# Design review: a minibinder for a Bacteroidales HEPN domain-containing protein

The target is a HEPN domain-containing protein from Bacteroidales.

Target sequence: MLETKRFLYVGFMCHQVIEKALKAYWSKVLEEHPLKIHHLSRLAAKSGLTYELSEEQLDFIDSLEPLNIEARSPLYKDRLMKTLTEERCKELVKQTDELRLWIKSRL

Starting binder sequence: MSLSKKELKEVEFQEKIVKFLKAILDNPSVDILFEAYKAFLEYDEEDAESFYPALLFIAKKVNPDTYREIFNALKEATREFRRRRR

The predicted pose of the binder on its target:
């Protein structure tokens, strides 16, 4: 099933879009290079953005953390792929677009 | 209001990637594939390298000739990137 593998890529790219949005915010607000980390909640906290995020936005950020599959084992990726549905991926993309636009508005 | 060149480039990249993500879930077109490909080449290659596998996977399904063109361009960019890690 090639369709479930593309869902894995969708999840990963959602994580990366938000990581890059948070790093752009960091660079703008602190006028320095962001830490070279991939943990989204930590990026938000250290840049100060956490104080402006809603509970819903924070929960969404937390839900993206498992989707950073670049350093994960094939077994982990296979298990994650089985939990990803088309409907979940559509929701992830929608929420990612909404959050990145919200972050953009803060630049 | 005013965004630096770097910030504008970042925002534009994000927009193109979200558009590509929506296409992955539906029916990607050749135009969307080339748009995403251009976005990856214009973006900081260190951060963009992680998107290459998804782009290549979808390109192969949509158009073999487009896949070959994108694959060769990304392979060359990836080689240069890996030599000069920043």
């Amino acid at each position: 099933m090639l369709e479930t593998k593309r869902f894995l890529y969708v999840g990963f790219m959602c994580h990366q879009v938000i990581e890059k949005a948070l790093k752009a915010y960091w660079s703008k607000v602190l006028e320095e290079h962001p830490l070279k980390i991939h943990h989204l909640s930590r990026l938000a906290a250290k840049s100060g953005l956490t104080y402006e995020l809603s509970e819903e936005q924070l929960d969404f950020i937390d839900s993206l953390e498992p989707l950073n599959i670049e350093a994960r084992s094939p077994l982990y990726k296979d298990r994650l792929m089985k939990t990803l549905t088309e409907e979940r991926c559509k929701e992830l993309v929608k929420q990612t677009d909404e959050l990145r636009l919200w972050i953009k508005s803060r630049l | 209001m005013s965004l630096s060149k770097k910030e504008l480039k970042e925002v534009e990249f994000q927009e193109k990637i979200v558009k590509f993500l929506k296409a992955i879930l539906d029916n990607p077109s050749v135009d969307i594939l080339f748009e995403a490909y251009k976005a990856f080449l214009e973006y900081d290659e260190e951060d963009a390298e992680s998107f290459y596998p998804a782009l290549l996977f979808i390109a192969k399904k949509v158009n073999p000739d487009t896949y070959r063109e994108i694959f060769n361009a990304l392979k060359e960019a990836t080689r240069e990137f890996r030599r000069r890690r920043r």

All structures and binding changes described here are computed predictions, not laboratory measurements.

1. The first variant combines Q14R and I17W in the binder's first helix, where Q14 lies against target V17 and A21 and I17 also meets V17. The predicted verdict is strongly detrimental, so the starting design remains the parent sequence. The variant cannot be placed reliably on the target. Two larger side chains may overcrowd the surface around target V17, though their effects cannot be separated.

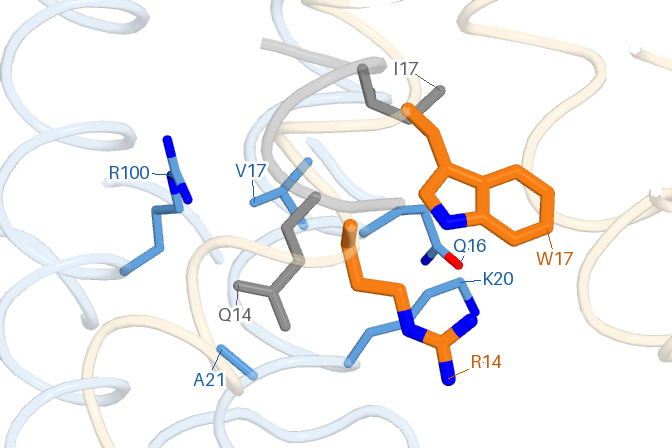
Q14R and I17W laid onto the parent's pose near target Q16, V17, K20, A21 and R100, with old side chains gray, new ones orange and target residues blue. Dashes in these pictures mark polar contacts in a single prediction; the text goes by what most predictions agree on, which may be fewer bonds.

2. F13I replaces a first-helix ring that rests on target K20. The mutation is predicted to make the binder bind worse and is dropped. I13 finds no lasting contact, and although binder F51 gains target Y9, binder E15 loses its salt bridges to R100 and K104 and binder S50 leaves F12. A flat ring probably covers the lysine's hydrocarbon stem better than the shorter, branched isoleucine.

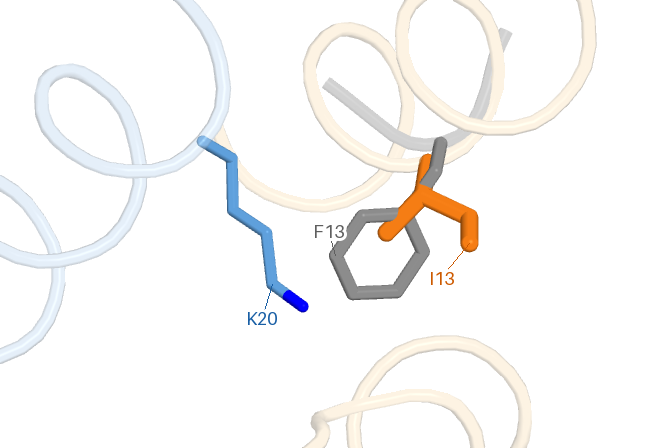
F13I beside target K20.

3. L3T and L25V shorten two binder leucines: L3, in the N-terminal loop, touches target L107, while L25, in the first helix, sits among target F7, V10, C89, K90 and V93. With both mutations, engagement will likely be impaired, and the parent sequence stands. No dependable binding mode emerges. Lost hydrophobic contact at either site is a plausible cause.

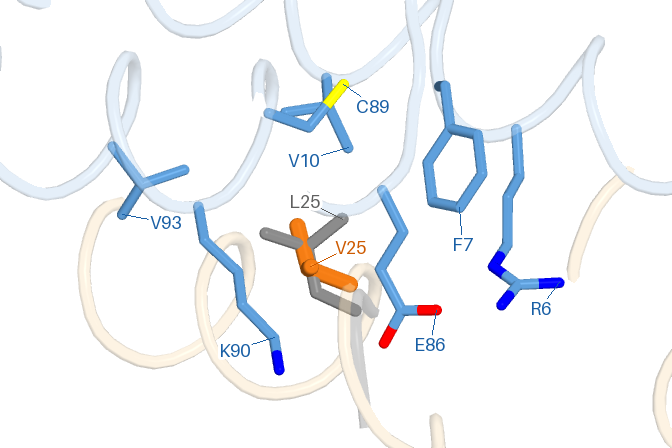
L25V among target R6, F7, V10, E86, C89, K90 and V93.

4. S2E and Q14E add acids at loop residue S2, which grazes target K28, and at Q14, over target V17 and A21. The computed effect is highly detrimental, and neither is kept. The variant's position on the target is uncertain. Together with variant 1, this suggests that a charge at binder position 14 suits its nonpolar neighbours poorly, but both variants carry a second mutation.

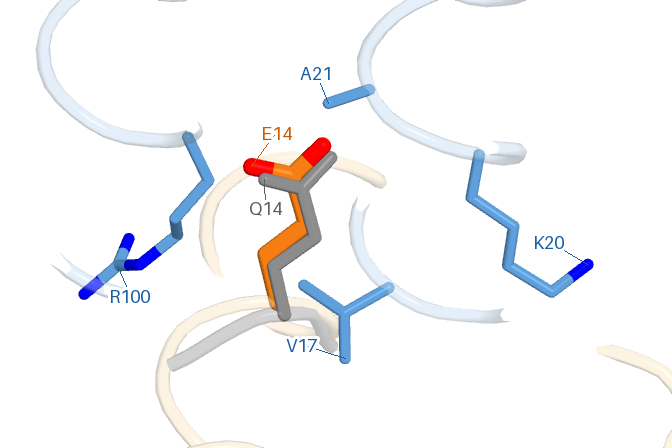
Q14E with target V17, K20, A21 and R100.

5. F51A removes a third-helix ring that contacts target M13, Q16 and K20. The binder is expected to bind worse, so F51 stays. The model settles on no trustworthy arrangement of the complex. Alanine is presumably too small to cover the methionine and the side chains around it.

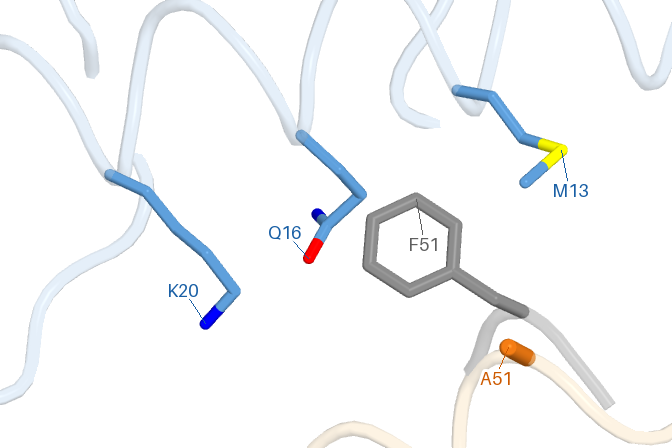
F51A facing target M13, Q16 and K20.

6. E15K reverses a first-helix charge that pairs with target R100 and K104, and I58D puts an acid where a third-helix isoleucine leans on target R6. If the binder takes on both, its engagement will likely be severely impaired, and the pair is discarded. There is no reliable complex to inspect. Repulsion between the new lysine and the basic target residues, loss of the isoleucine's nonpolar surface, or both could be responsible.

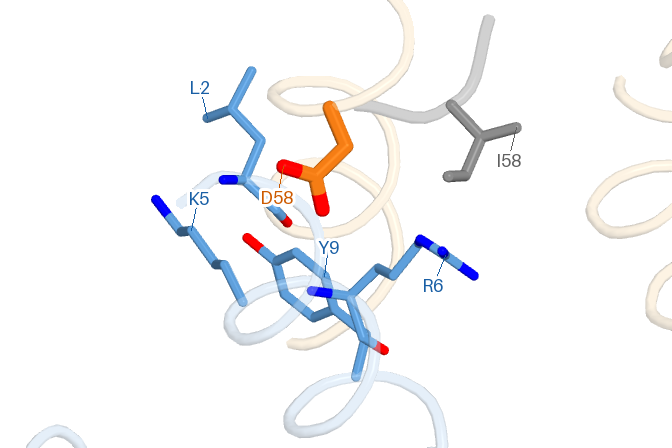
I58D laid onto the parent's pose near target L2, K5, R6 and Y9.

7. P53G changes a third-helix proline that only brushes target Y9. The prediction is detrimental, and the proline is retained. The variant has no well-defined placement, and so marginal a contact does not explain the result. Glycine may loosen the helix by making its backbone more flexible.

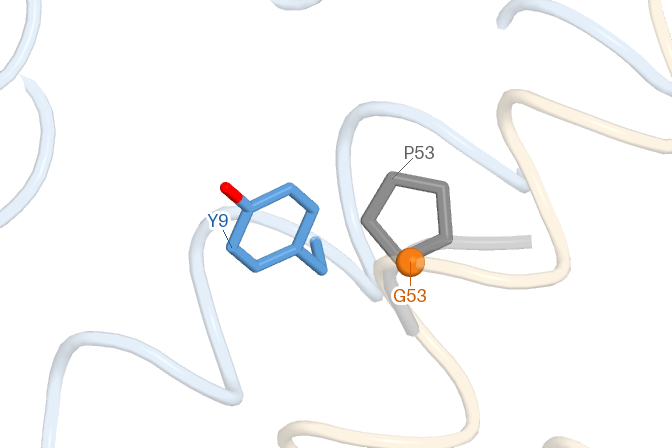
P53G next to target Y9.

8. F20V and D26E both fall in the first helix, where F20 touches target M13 and D26 has no regular partner on the target. Together they make the binder bind worse in the model, leaving the parent sequence unchanged. The new contacts cannot be read with confidence. Losing the ring against the methionine seems the likelier cause, although it is not tested alone.

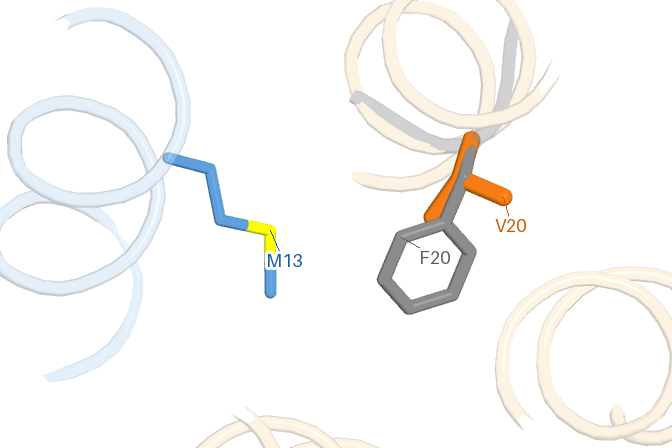
F20V beside target M13.

9. K6Y replaces a first-helix lysine with no consistent target contact, and F57E replaces a third-helix ring lying against target L2 and Y9. With these mutations, engagement will likely be enhanced, and this variant becomes the parent sequence. Y6 reaches target S27 and P34, while E57 only skims L2. Binder E7 adds a hydrogen bond to target S27, and binder V18 picks up target V17. The tyrosine may extend the interface enough to outweigh the lost ring, but the gain belongs to the pair.

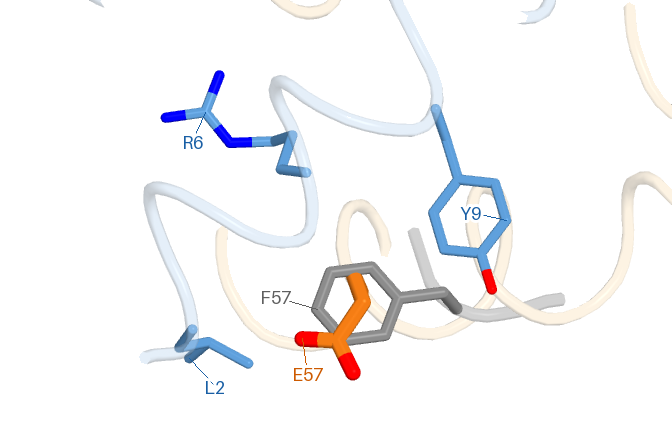
F57E with target L2, R6 and Y9.

10. L8Q and E10Q put glutamines in the first helix, where L8 makes no sustained target contact and E10 lies along target K20. The predicted effect is inconsequential, and neither is carried forward. Q8 stays uninvolved, while Q10 touches target K20 and A24. Binder Y43 loses its hydrogen bond to K20 as binder D44 gains a salt bridge to it, so the lysine may simply be trading partners.

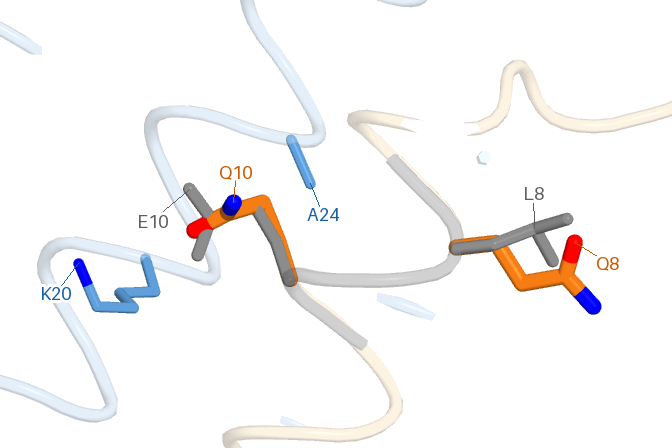
E10Q and L8Q, shown with target K20 and A24.

11. K61E reverses a third-helix charge. In the current parent, K61 forms a salt bridge with target E3 but also lies against the positively charged target R6. The mutation is predicted to make the binder bind better and joins the parent sequence. E61 forms a salt bridge with R6 and a hydrogen bond to its backbone. Turning repulsion into attraction there appears to be worth more than the pairing with E3.

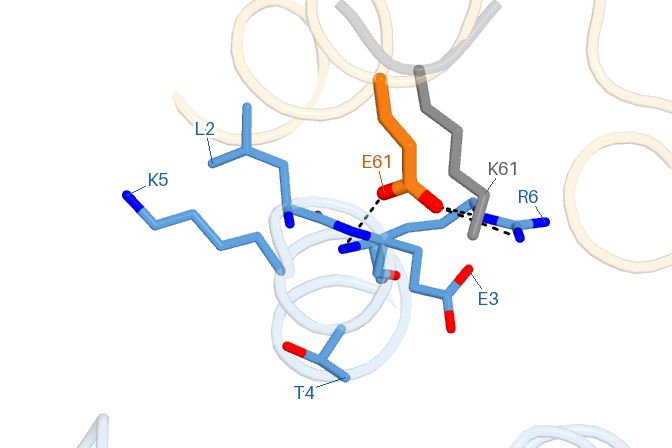
K61E near target L2, E3, T4, K5 and R6, with the previous binder laid onto the variant's pose.

12. E15D shortens an acid that by now makes only glancing contact with target R100, and Y43V replaces a second-helix tyrosine that no longer touches the target consistently. If the binder takes on both, its engagement will likely be greatly enhanced, and both enter the parent sequence. D15 forms a salt bridge with R100, while V43 has no stable target contact. Binder Y6 gains target K23 and binder I17 gains M13, though binder K9 comes near the like-charged K20. The shorter acid may meet the arginine at a better angle, but an indirect contribution from V43 cannot be excluded.

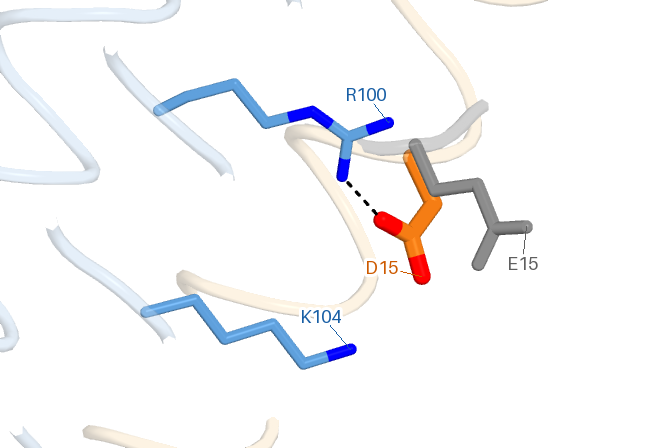
E15D with target R100 and K104.

13. V18Y enlarges a first-helix residue that sits against target V17 and D97. The computed verdict is strongly detrimental, and valine stays. Y18 touches target V93, D97 and R100 and hydrogen-bonds to D97, but gives up V17. The binder's N-terminal loop also shifts from target K28 and L107 toward E31, E32 and H33. The bulky ring probably disturbs how the helix is seated, at a cost its new contacts do not repay.

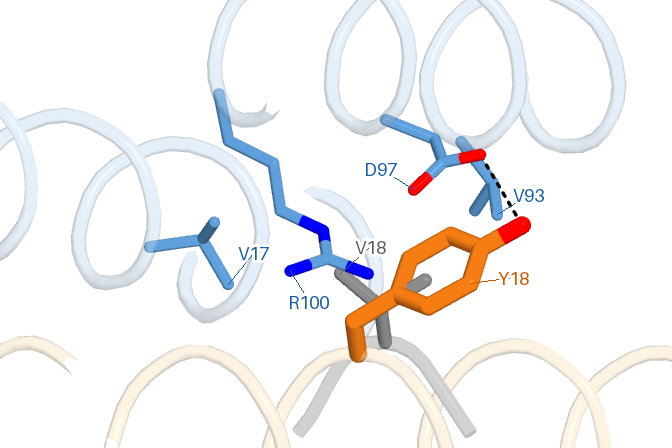
V18Y among target V17, V93, D97 and R100.

14. F40V trims a second-helix ring that reaches target M13. The binder is expected to bind much worse, so the mutation is set aside. V40 has no persistent contact with the target, and binder I17 loses both M13 and K20. The ring likely supports the binder's hydrophobic cluster around the methionine as well as touching it directly.

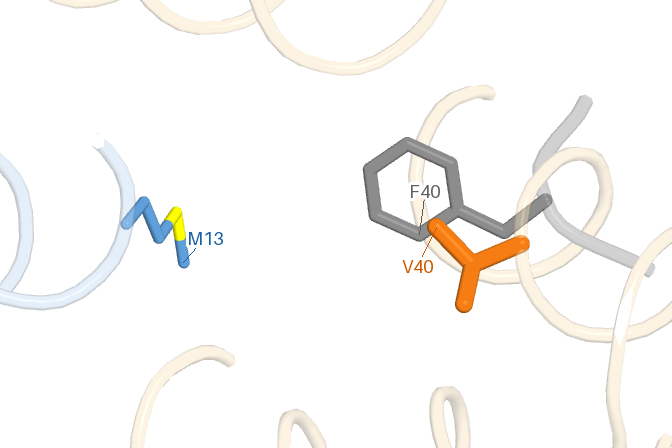
F40V beside target M13.

15. L25Y puts tyrosine in place of the leucine enclosed by target F7, V10, C89, K90 and V93. With this mutation, engagement will likely be sharply impaired, and L25 is retained. Y25 keeps target F7 and K90 and adds E86, but loses V10, C89 and V93. The longer side chain, with its polar tip, seems unable to fit the hydrophobic pocket that leucine fills.

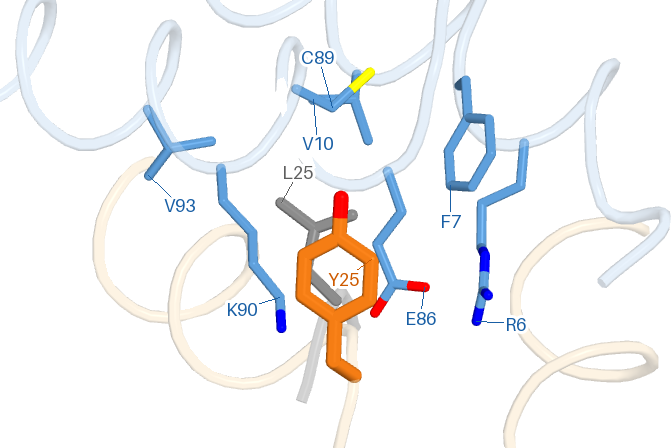
L25Y among target R6, F7, V10, E86, C89, K90 and V93.

16. F51L substitutes leucine for the ring that now spans target F12, M13, Q16 and K20. The modelled effect is inconsequential, and the parent sequence keeps F51. L51 just grazes target F12. Binder L55 takes up contact with target M13 as binder F40 loses it. Unlike alanine in variant 5, leucine may leave enough nonpolar bulk for the cluster to rearrange.

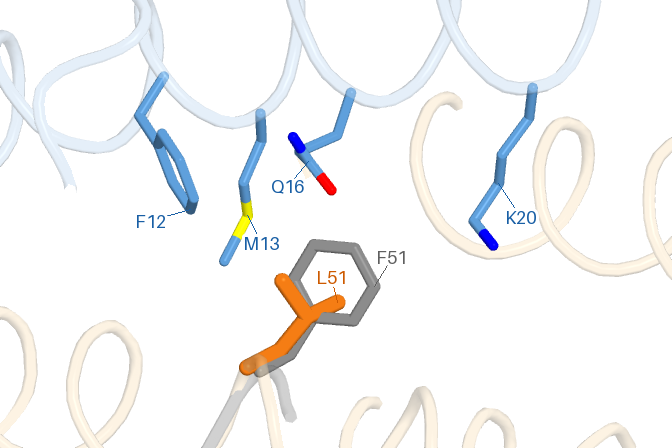
F51L facing target F12, M13, Q16 and K20.

The best design is variant 12, which carries K6Y, E15D, Y43V, F57E and K61E. It is predicted to bind far better than the starting design, and its interface is modelled with confidence.

Final binder sequence: MSLSKYELKEVEFQDKIVKFLKAILDNPSVDILFEAYKAFLEVDEEDAESFYPALLEIAKEVNPDTYREIFNALKEATREFRRRRR

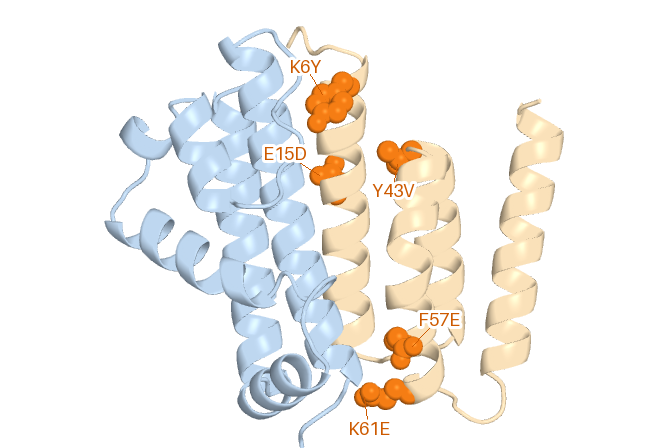
The whole final complex, with the target pale blue, the binder pale orange and side chains that differ from the start as orange spheres.

The predictions favor a binder with a closely fitted hydrophobic centre. Binder I17, F20, L21, F40 and F51 surround target M13. Position 40 strongly prefers phenylalanine to valine, while position 51 accepts leucine but not alanine. Along the first helix, the favored choices are a ring at 13 over target K20, a compact valine at 18 against V17, and leucine at 25 in the pocket lined by F7, V10, C89 and V93. Neutral glutamine is the safest choice at 14, although that evidence comes from paired mutations.

Around this centre, the predictions favor complementary charges, mostly acids facing the target's basic residues. Binder E61 pairs with target R6, the only gain traced to a single mutation. Binder D15 pairs with target R100, binder E10 and D47 with target K20, and binder K22 with target D97. A tyrosine at binder position 6 extends the interface to target K23, S27 and P34, though its benefit, like that of D15, is seen only alongside another mutation.

The models argue against tyrosine at binder positions 18 and 25, small branched replacements for the rings at 13 and 40, and glycine at 53. Less certainly, they also disfavor a charge at 14 and a positive residue at 15.